Nanobody design against bacterial ClpS

The target is a bacterial adaptor protein ClpS core domain-containing protein.

Target sequence: MNAIGIPELLERSAHQTQGAGRHRVVIHNNDTTSYEDVIMILIAATGCDTQEAVIETWEAHTFGQANVHFADVSECEDVALVISSIGVRTEVLPEWND

Starting nanobody, numbered sequentially along the chain: QVQLQESGGGLVQAGGSLRLSCAVSGSDFSSMFVGWYRQAPGKQREFVASISRSGREYYRDSVKGRFTISRDNAKNTVYLQMNSLKPEDTAVYYCNAFSLRLGEPPELDDYWGQGTQVTVSS

The two are predicted to dock like this:
Amino acid sequence: MNAIGIPELLERSAHQTQGAGRHRVVIHNNDTTSYEDVIMILIAATGCDTQEAVIETWEAHTFGQANVHFADVSECEDVALVISSIGVRTEVLPEWND
Amino acid sequence: QVQLQESGGGLVQAGGSLRLSCAVSGSDFSSMFVGWYRQAPGKQREFVASISRSGREYYRDSVKGRFTISRDNAKNTVYLQMNSLKPEDTAVYYCNAFSLRLGEPPELDDYWGQGTQVTVSS
Repeated sequence: MNAIGIPELLERSAHQTQGAGRHRVVIHNNDTTSYEDVIMILIAATGCDTQEAVIETWEAHTFGQANVHFADVSECEDVALVISSIGVRTEVLPEWND
Repeated sequence: QVQLQESGGGLVQAGGSLRLSCAVSGSDFSSMFVGWYRQAPGKQREFVASISRSGREYYRDSVKGRFTISRDNAKNTVYLQMNSLKPEDTAVYYCNAFSLRLGEPPELDDYWGQGTQVTVSS
């Protein structure tokens, strides 16, 4: 995984002085948003490359869900907001249970 | 096969505007997913904007409200109107098109132009 999270937010959090526990953004399979649109929103929201977005979209389609981003909770919430704006059900969860 | 040719780059003052064009040859333009990436010296290529076949637009957060992507299927061309340019927008801008072939996971066919330089002076 060679993605840089949300590009603009990475610079603001470079020093990570107020880190919450590490979190993940999960997308869920969606019958109403096209495969193409999911790929494009993942690229826009997370900064991942096209191949990674294709794989994550395929994972959500095939297995019901996919992890698409790992960062602190604030960044994950911002990413999730962007992804959900096109109707993709999206959650922010701890990387592991607290 | 699919060939991409960018034009419209150049030197511009901060606050200025440029319009990039990408002509796509290969007759299947309307079926392609098309967009723009950029690469500044010493950095990885990063997403800028894309437009779906149905016309839905996607932008990296730092360019929203300043850049507008559009496509003209009759001319097989994608455009990037860049307004309110900043020095941090300085980069080589690449046109990108891709298609997917069936597979598990789908196989990516990925096409890139040669790039056009955009330089924003402070």

Every structure and binding outcome here is a computed prediction, with no laboratory measurement behind it.

Round 1 makes two mutations in the binder's CDR2, R53P and Y58R. Arg53 forms a salt bridge and a backbone hydrogen bond with target Glu36, while Tyr58 hydrogen-bonds to target Asp37 and lies against Met40 and Ile41. Predicted affinity is lower, and the starting design remains the incumbent. The variant has no reliable pose to inspect. Proline removes a complementary charge and arginine puts a charge on a partly hydrophobic patch, so either could be responsible.

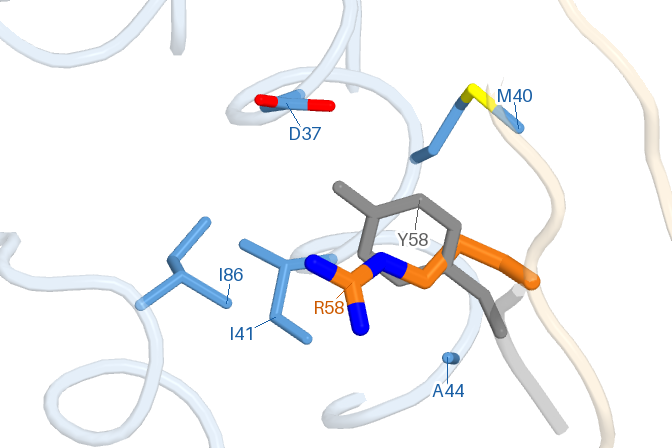
Y58R near target Asp37, Met40 and Ile41, with the old side chain in gray, the new one in orange and target residues in blue. Here and below, any dashes link polar atoms that lie close in one sampled model; the text goes by what most predictions agree on, which may be fewer bonds.

Round 2 pairs R56I in CDR2 with G103R in CDR3. Arg56 rests on target Ile86, and Gly103 has no steady contact. The pair lowers predicted affinity and is dropped. Ile56 only grazes target Asp37, and Arg103 finds no partner. Binder Pro105 gains target Ile55, but binder Glu104 leaves target Trp58. The shorter isoleucine may lack arginine's reach, or replacing a flexible glycine may disturb CDR3.

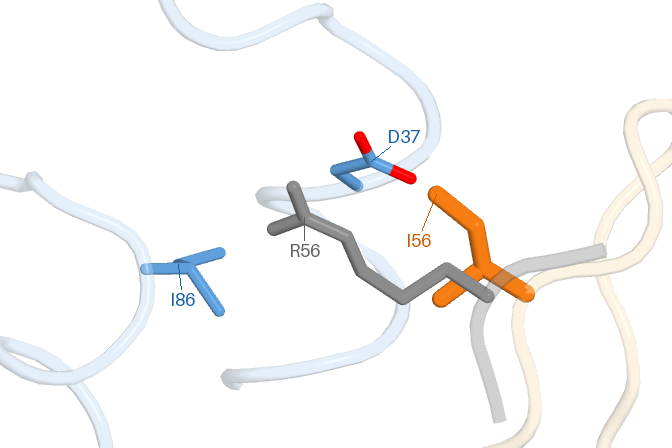
R56I beside target Asp37 and Ile86.

Round 3 tests Y58F alone, removing the hydroxyl from the tyrosine that hydrogen-bonds to target Asp37 and covers Met40 and Ile41. Predicted affinity is higher, and this variant becomes the incumbent. Phe58 loses the hydrogen bond but still touches all three residues. The ring therefore seems to be the useful part, and the hydroxyl may cost more to strip of water than its bond repays.

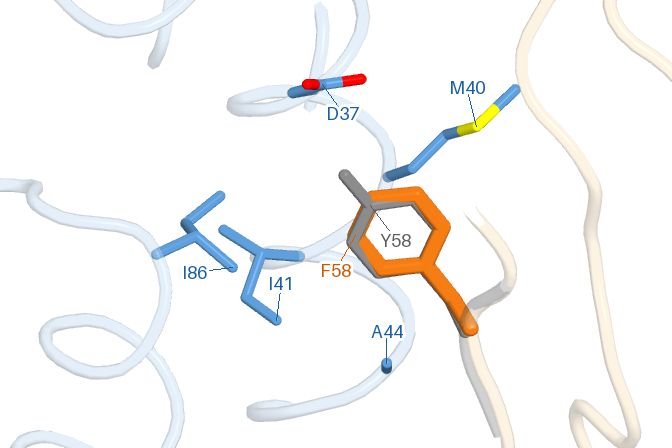
Y58F against target Asp37, Met40, Ile41, Ala44 and Ile86.

Round 4 combines R56K and P105A. In the incumbent, Arg56 forms a salt bridge with target Asp37 as well as touching Ile86, and Pro105 in CDR3 sits on target Trp58. Predicted affinity is much lower, so neither mutation is kept. Both new side chains barely reach their former partners. Binder Leu102 picks up target Tyr35, but binder Pro106 loses it and binder Glu104 loses Trp58. Lysine's charge apparently does not reproduce arginine's geometry, and alanine may loosen the loop.

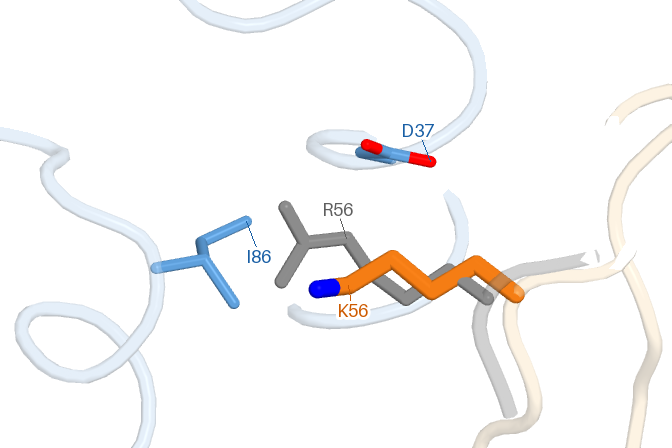
R56K near target Asp37 and Ile86.

Round 5 changes CDR3 with L100H and E104L. Leu100 contacts target Tyr35 and Val54, and Glu104 lies against target Trp58 and hydrogen-bonds to it. The result is a far lower predicted affinity, and the incumbent stands. The new residues touch the same partners, but the hydrogen bond is gone and the pose shifts. Binder Pro105 comes off Trp58, and binder Pro106 comes off Tyr35 and Val54. The damage may come from displacing these prolines, though either mutation could cause that.

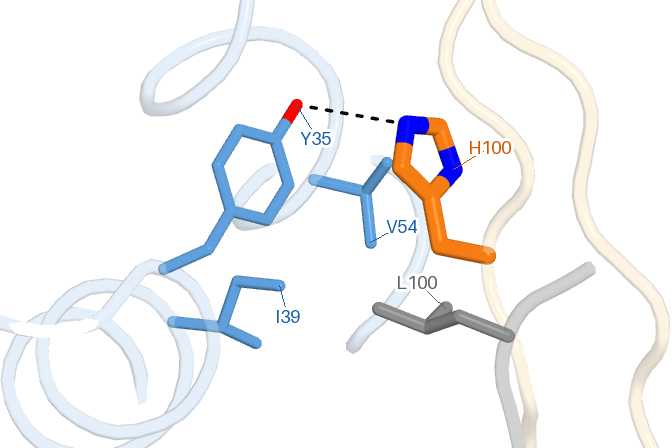
L100H among target Tyr35, Ile39 and Val54.

Round 6 replaces both of those prolines, with P105V and P106L. Pro105 touches target Trp58, and Pro106 nestles among target Tyr35, Val54 and Trp58. Predicted affinity is far lower, and the variant is set aside. It cannot be placed on the target with confidence. Both replacements are hydrophobic, which suggests that the prolines supply something more, probably a restrained backbone and compact rings that suit aromatic faces.

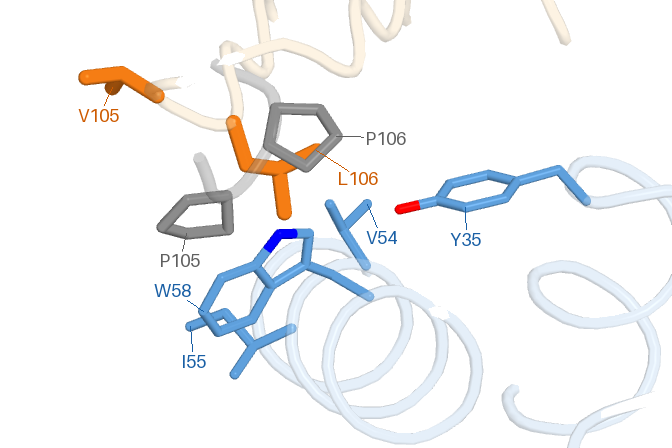
P106L and P105V near target Tyr35, Val54, Ile55 and Trp58, with the variant laid onto the earlier design's pose.

Round 7 introduces F58S and P105G. Binder Phe58 covers target Asp37, Met40 and Ile41, while binder Pro105 meets target Trp58. With both changes, predicted affinity is much lower and the incumbent is retained. No dependable pose emerges. A likely explanation is that two separate patches lose their packing at once, with glycine also making CDR3 more flexible.

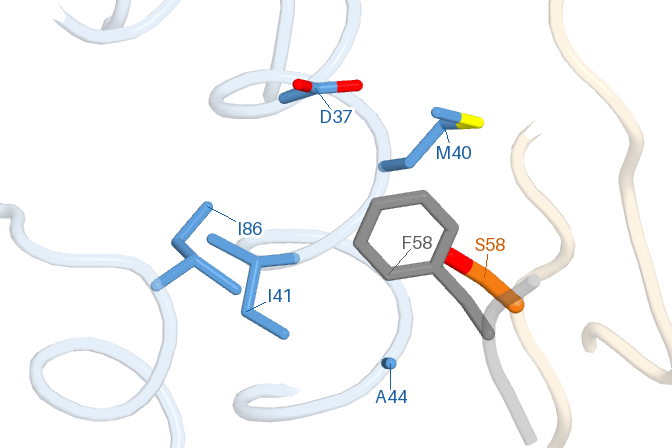
F58S by target Asp37, Met40, Ile41, Ala44 and Ile86.

Round 8 makes L102R and D110E, at CDR3 positions where neither residue touches the target steadily. This time predicted affinity is higher, and both mutations pass into the new incumbent. Glu110 hydrogen-bonds to target Thr50, binder Phe98 gains contact with target Met40, and Arg102 remains without a partner. Glutamate's extra methylene plausibly brings the carboxylate within reach of the threonine. Trading an exposed leucine for arginine could also help, and the two effects are not separated.

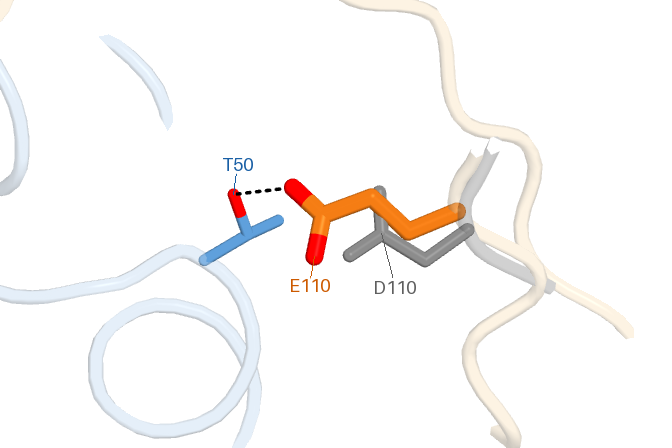
D110E next to target Thr50.

Round 9 tries S50F in CDR2 with L108N in CDR3. Binder Ser50 touches target Met40, and Leu108 lies across target Thr50 and Gln51. Predicted affinity comes out far lower, leaving the incumbent in place. Phe50 still meets Met40 and binder Ser52 joins it, but binder Phe98 loses that contact. Asn108 only brushes Thr50, Gln51 and Val54. The new ring may crowd the space around Met40, while asparagine probably cannot replace leucine's nonpolar surface.

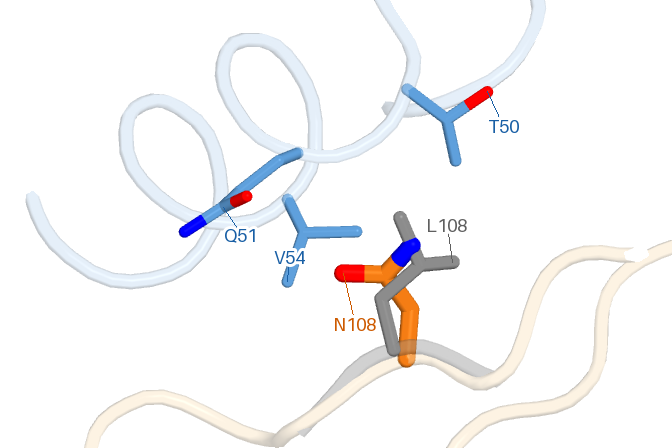
L108N near target Thr50, Gln51 and Val54, with the old binder laid onto the new pose.

Round 10 brings R56N and P105M. Arg56 pairs with target Asp37 and touches Ile86, and Pro105 rests on target Trp58. The variant has lower predicted affinity and is not adopted. Asn56 hydrogen-bonds to Asp37, binder Phe58 takes up Ile86, and Met105 stays on Trp58. Binder Glu104 exchanges its earlier hold on Trp58 for a backbone hydrogen bond, and binder Phe98 loses target Met40. A neutral hydrogen bond may be worth less than the salt bridge, and methionine lacks proline's rigidity.

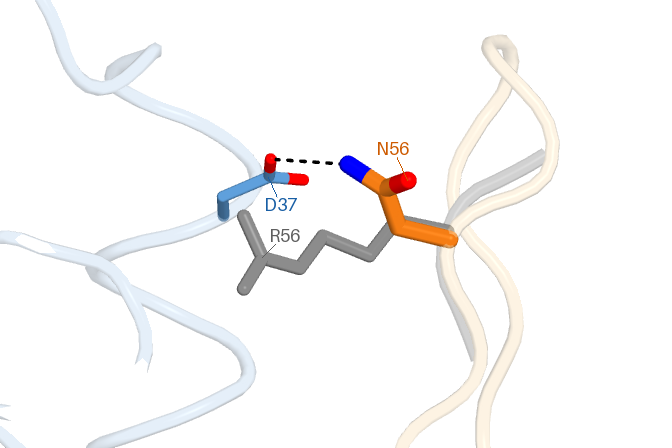
R56N beside target Asp37, with the old binder laid onto the new pose.

Round 11 tests D109Y at a CDR3 position with no steady target contact. Predicted affinity is essentially unchanged, and the incumbent keeps Asp109. Tyr109 finds no partner either. The position probably faces away from the target, which would explain why so large a change in size and charge matters so little.

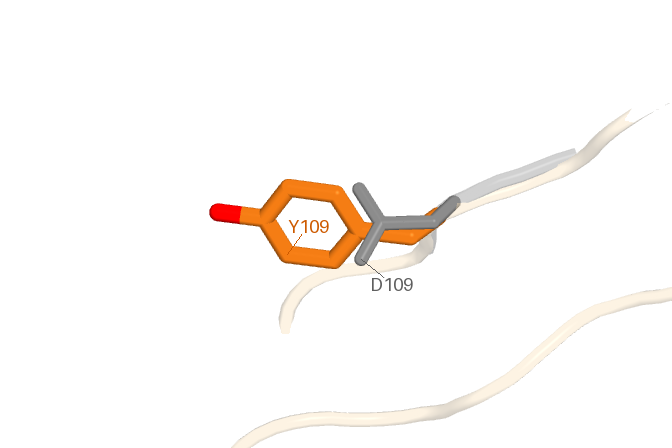
D109Y, with no target residue close enough to be drawn.

Round 12 joins F33N in CDR1 with S52T in CDR2. Phe33 contacts target Glu36 and Met40, whereas Ser52 now only skims target Asp37. Predicted affinity is higher, and the double mutant takes over as incumbent. The pose shifts, with Asn33 and Thr52 both against Glu36 and Met40. Binder Tyr37 in the framework reaches target Ile43, and binder Arg56 settles against Asp37. A smaller residue at 33 may let the binder reseat while threonine's methyl adds packing, but neither mutation can be credited alone.

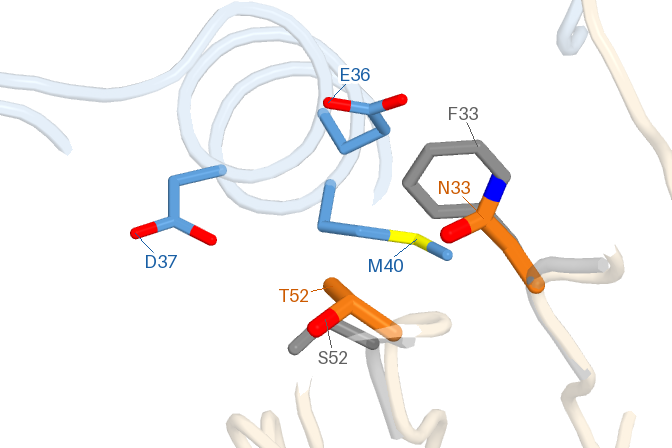
F33N and S52T by target Glu36, Asp37 and Met40, with the old binder laid onto the new pose.

Round 13 returns to the prolines with P105V and P106F. Both touch target Trp58, and Pro106 also meets Tyr35 and Val54. Here predicted affinity is lower, and the prolines stay. The replacements keep those contacts, and Phe106 adds target Thr57. The pose shifts so that binder Leu100 gains target Ile39 and binder Leu108 gains Val54, but binder Asn33 and Thr52 lose target Met40. Accommodating the bulkier loop seems to cost packing elsewhere.

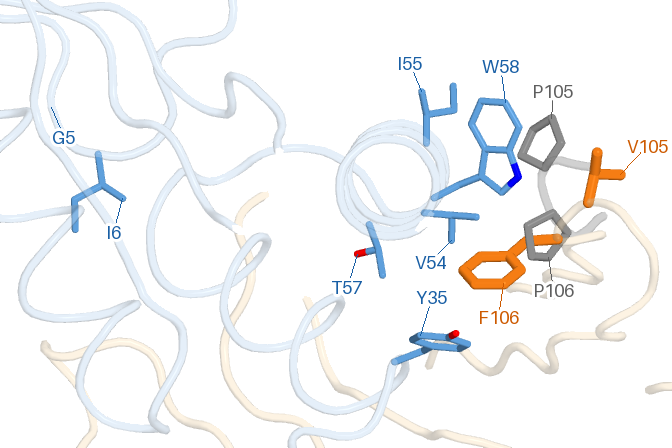
P106F and P105V near target Tyr35, Val54, Ile55, Thr57 and Trp58.

Round 14 applies R56Q and F98Y. Arg56 forms its salt bridge with target Asp37, and Phe98 in CDR3 spans target Ile39, Met40 and Thr50. Predicted affinity is lower than for the incumbent, which is kept. Gln56 touches Asp37 without a charge to pair with it, and Tyr98 loses Ile39. Target Met40 gains binder Phe47 but loses binder Asn33 and Thr52. The missing salt bridge and a hydroxyl in a largely nonpolar site are both plausible causes.

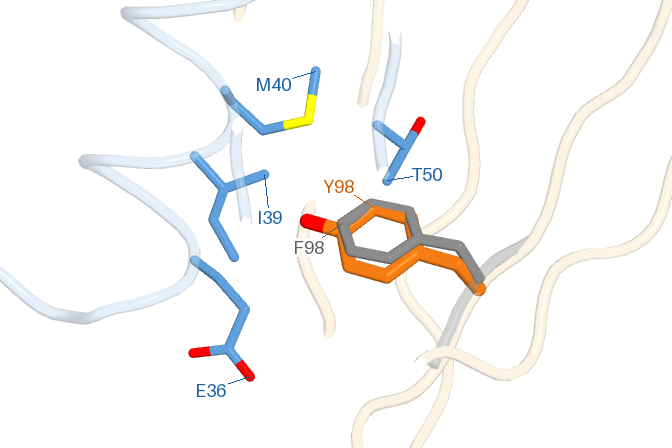
F98Y among target Glu36, Ile39, Met40 and Thr50.

Round 15 makes the single mutation L100F, where the leucine now contacts target Val54. It yields lower predicted affinity and is discarded. Phe100 lies against target Glu36 and Ile39 instead of Val54. The ring is probably too large or too flat for leucine's place, and it ends up partly beside an acidic residue.

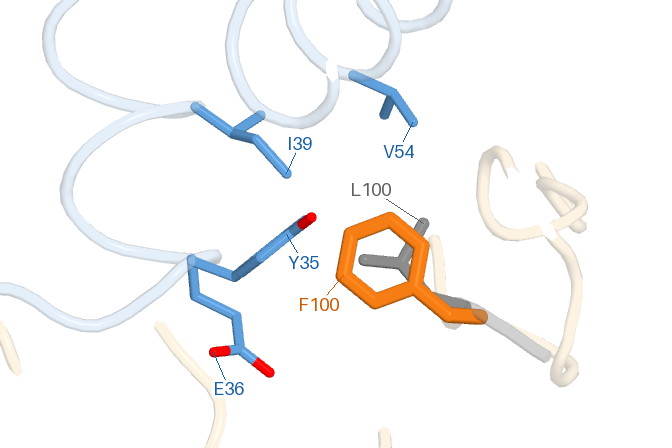
L100F near target Tyr35, Glu36, Ile39 and Val54.

Round 16 couples P105S with L108T. Pro105 sits on target Trp58, and Leu108 covers target Thr50 and Gln51. Predicted affinity is lower, so the incumbent is unchanged. Ser105 makes only glancing contact with target Tyr35, Val54 and Trp58, and Thr108 meets Val54 in place of leucine's partners. Binder Leu100 gains target Ile39, but binder Pro106 loses Tyr35 and Val54. The smaller, more polar residues appear to hold the loop less snugly.

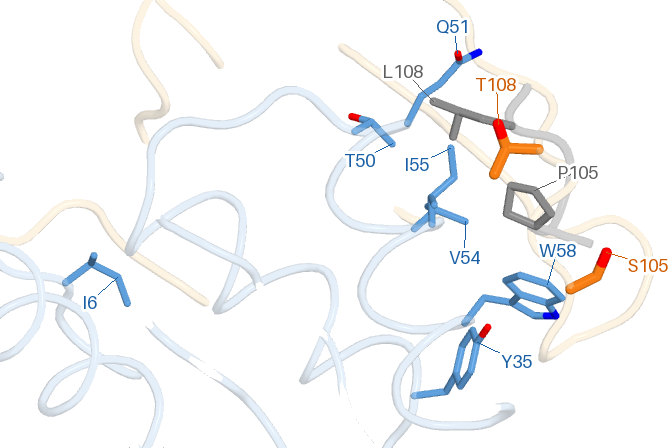
L108T and P105S near target Tyr35, Thr50, Gln51, Val54 and Trp58.

Round 17 tests F98V, replacing the ring that spans target Ile39, Met40 and Thr50. Predicted affinity is much lower, and Phe98 is retained. Val98 scarcely reaches Thr50, and the pose shifts. Binder Asn33 loses Met40, binder Tyr37 loses target Ile43, and binder Thr52 loses target Glu36. With only one residue changed, these scattered losses suggest that the ring's bulk helps seat the whole binder.

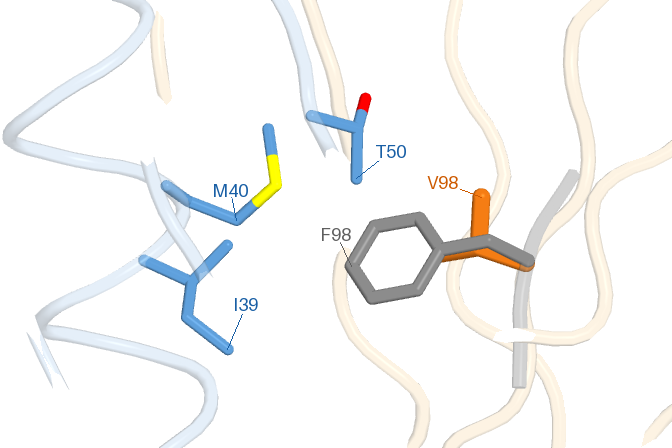
F98V by target Ile39, Met40 and Thr50.

The best design is the incumbent from round 12, carrying F33N, S52T, Y58F, L102R and D110E. Its predicted affinity is far higher than the starting design's, and its interface is modelled with confidence.

Final sequence: QVQLQESGGGLVQAGGSLRLSCAVSGSDFSSMNVGWYRQAPGKQREFVASITRSGREFYRDSVKGRFTISRDNAKNTVYLQMNSLKPEDTAVYYCNAFSLRRGEPPELDEYWGQGTQVTVSS

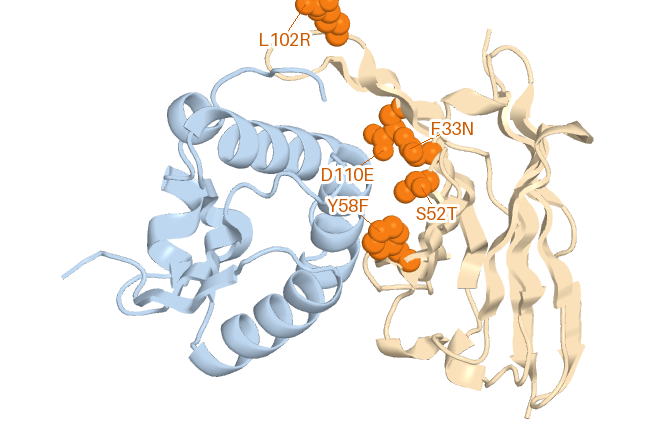
The whole final complex, with the target in pale blue, the binder in pale orange and side chains that differ from the start as orange spheres.

On this helical face of ClpS, the predictions favor close packing around target Met40. Phenylalanine is preferred at binder positions 58 and 98, over tyrosine at 58 and valine at 98, each tested alone. Compact residues at binder positions 33, 50 and 52 complete the cluster, and framework Tyr37 and Phe47 cover target Ile43. Along the acidic edge, the predictions favor keeping binder Arg53 against target Glu36 and binder Arg56 against target Asp37, although neither is ever changed alone.

Around target Tyr35, Val54 and Trp58, the predictions favor binder Pro105 and Pro106, with leucine at 100. Every variant lacking Pro105 fares worse, though each carries a second mutation. Target Thr50 appears best served by leucine at binder position 108 and a glutamate at 110 long enough to hydrogen-bond. The changes to avoid are shrinking the phenylalanines, putting polar residues in place of the leucines, replacing the prolines or contacting arginines, and adding bulk that gains local contacts while unseating the rest of the interface.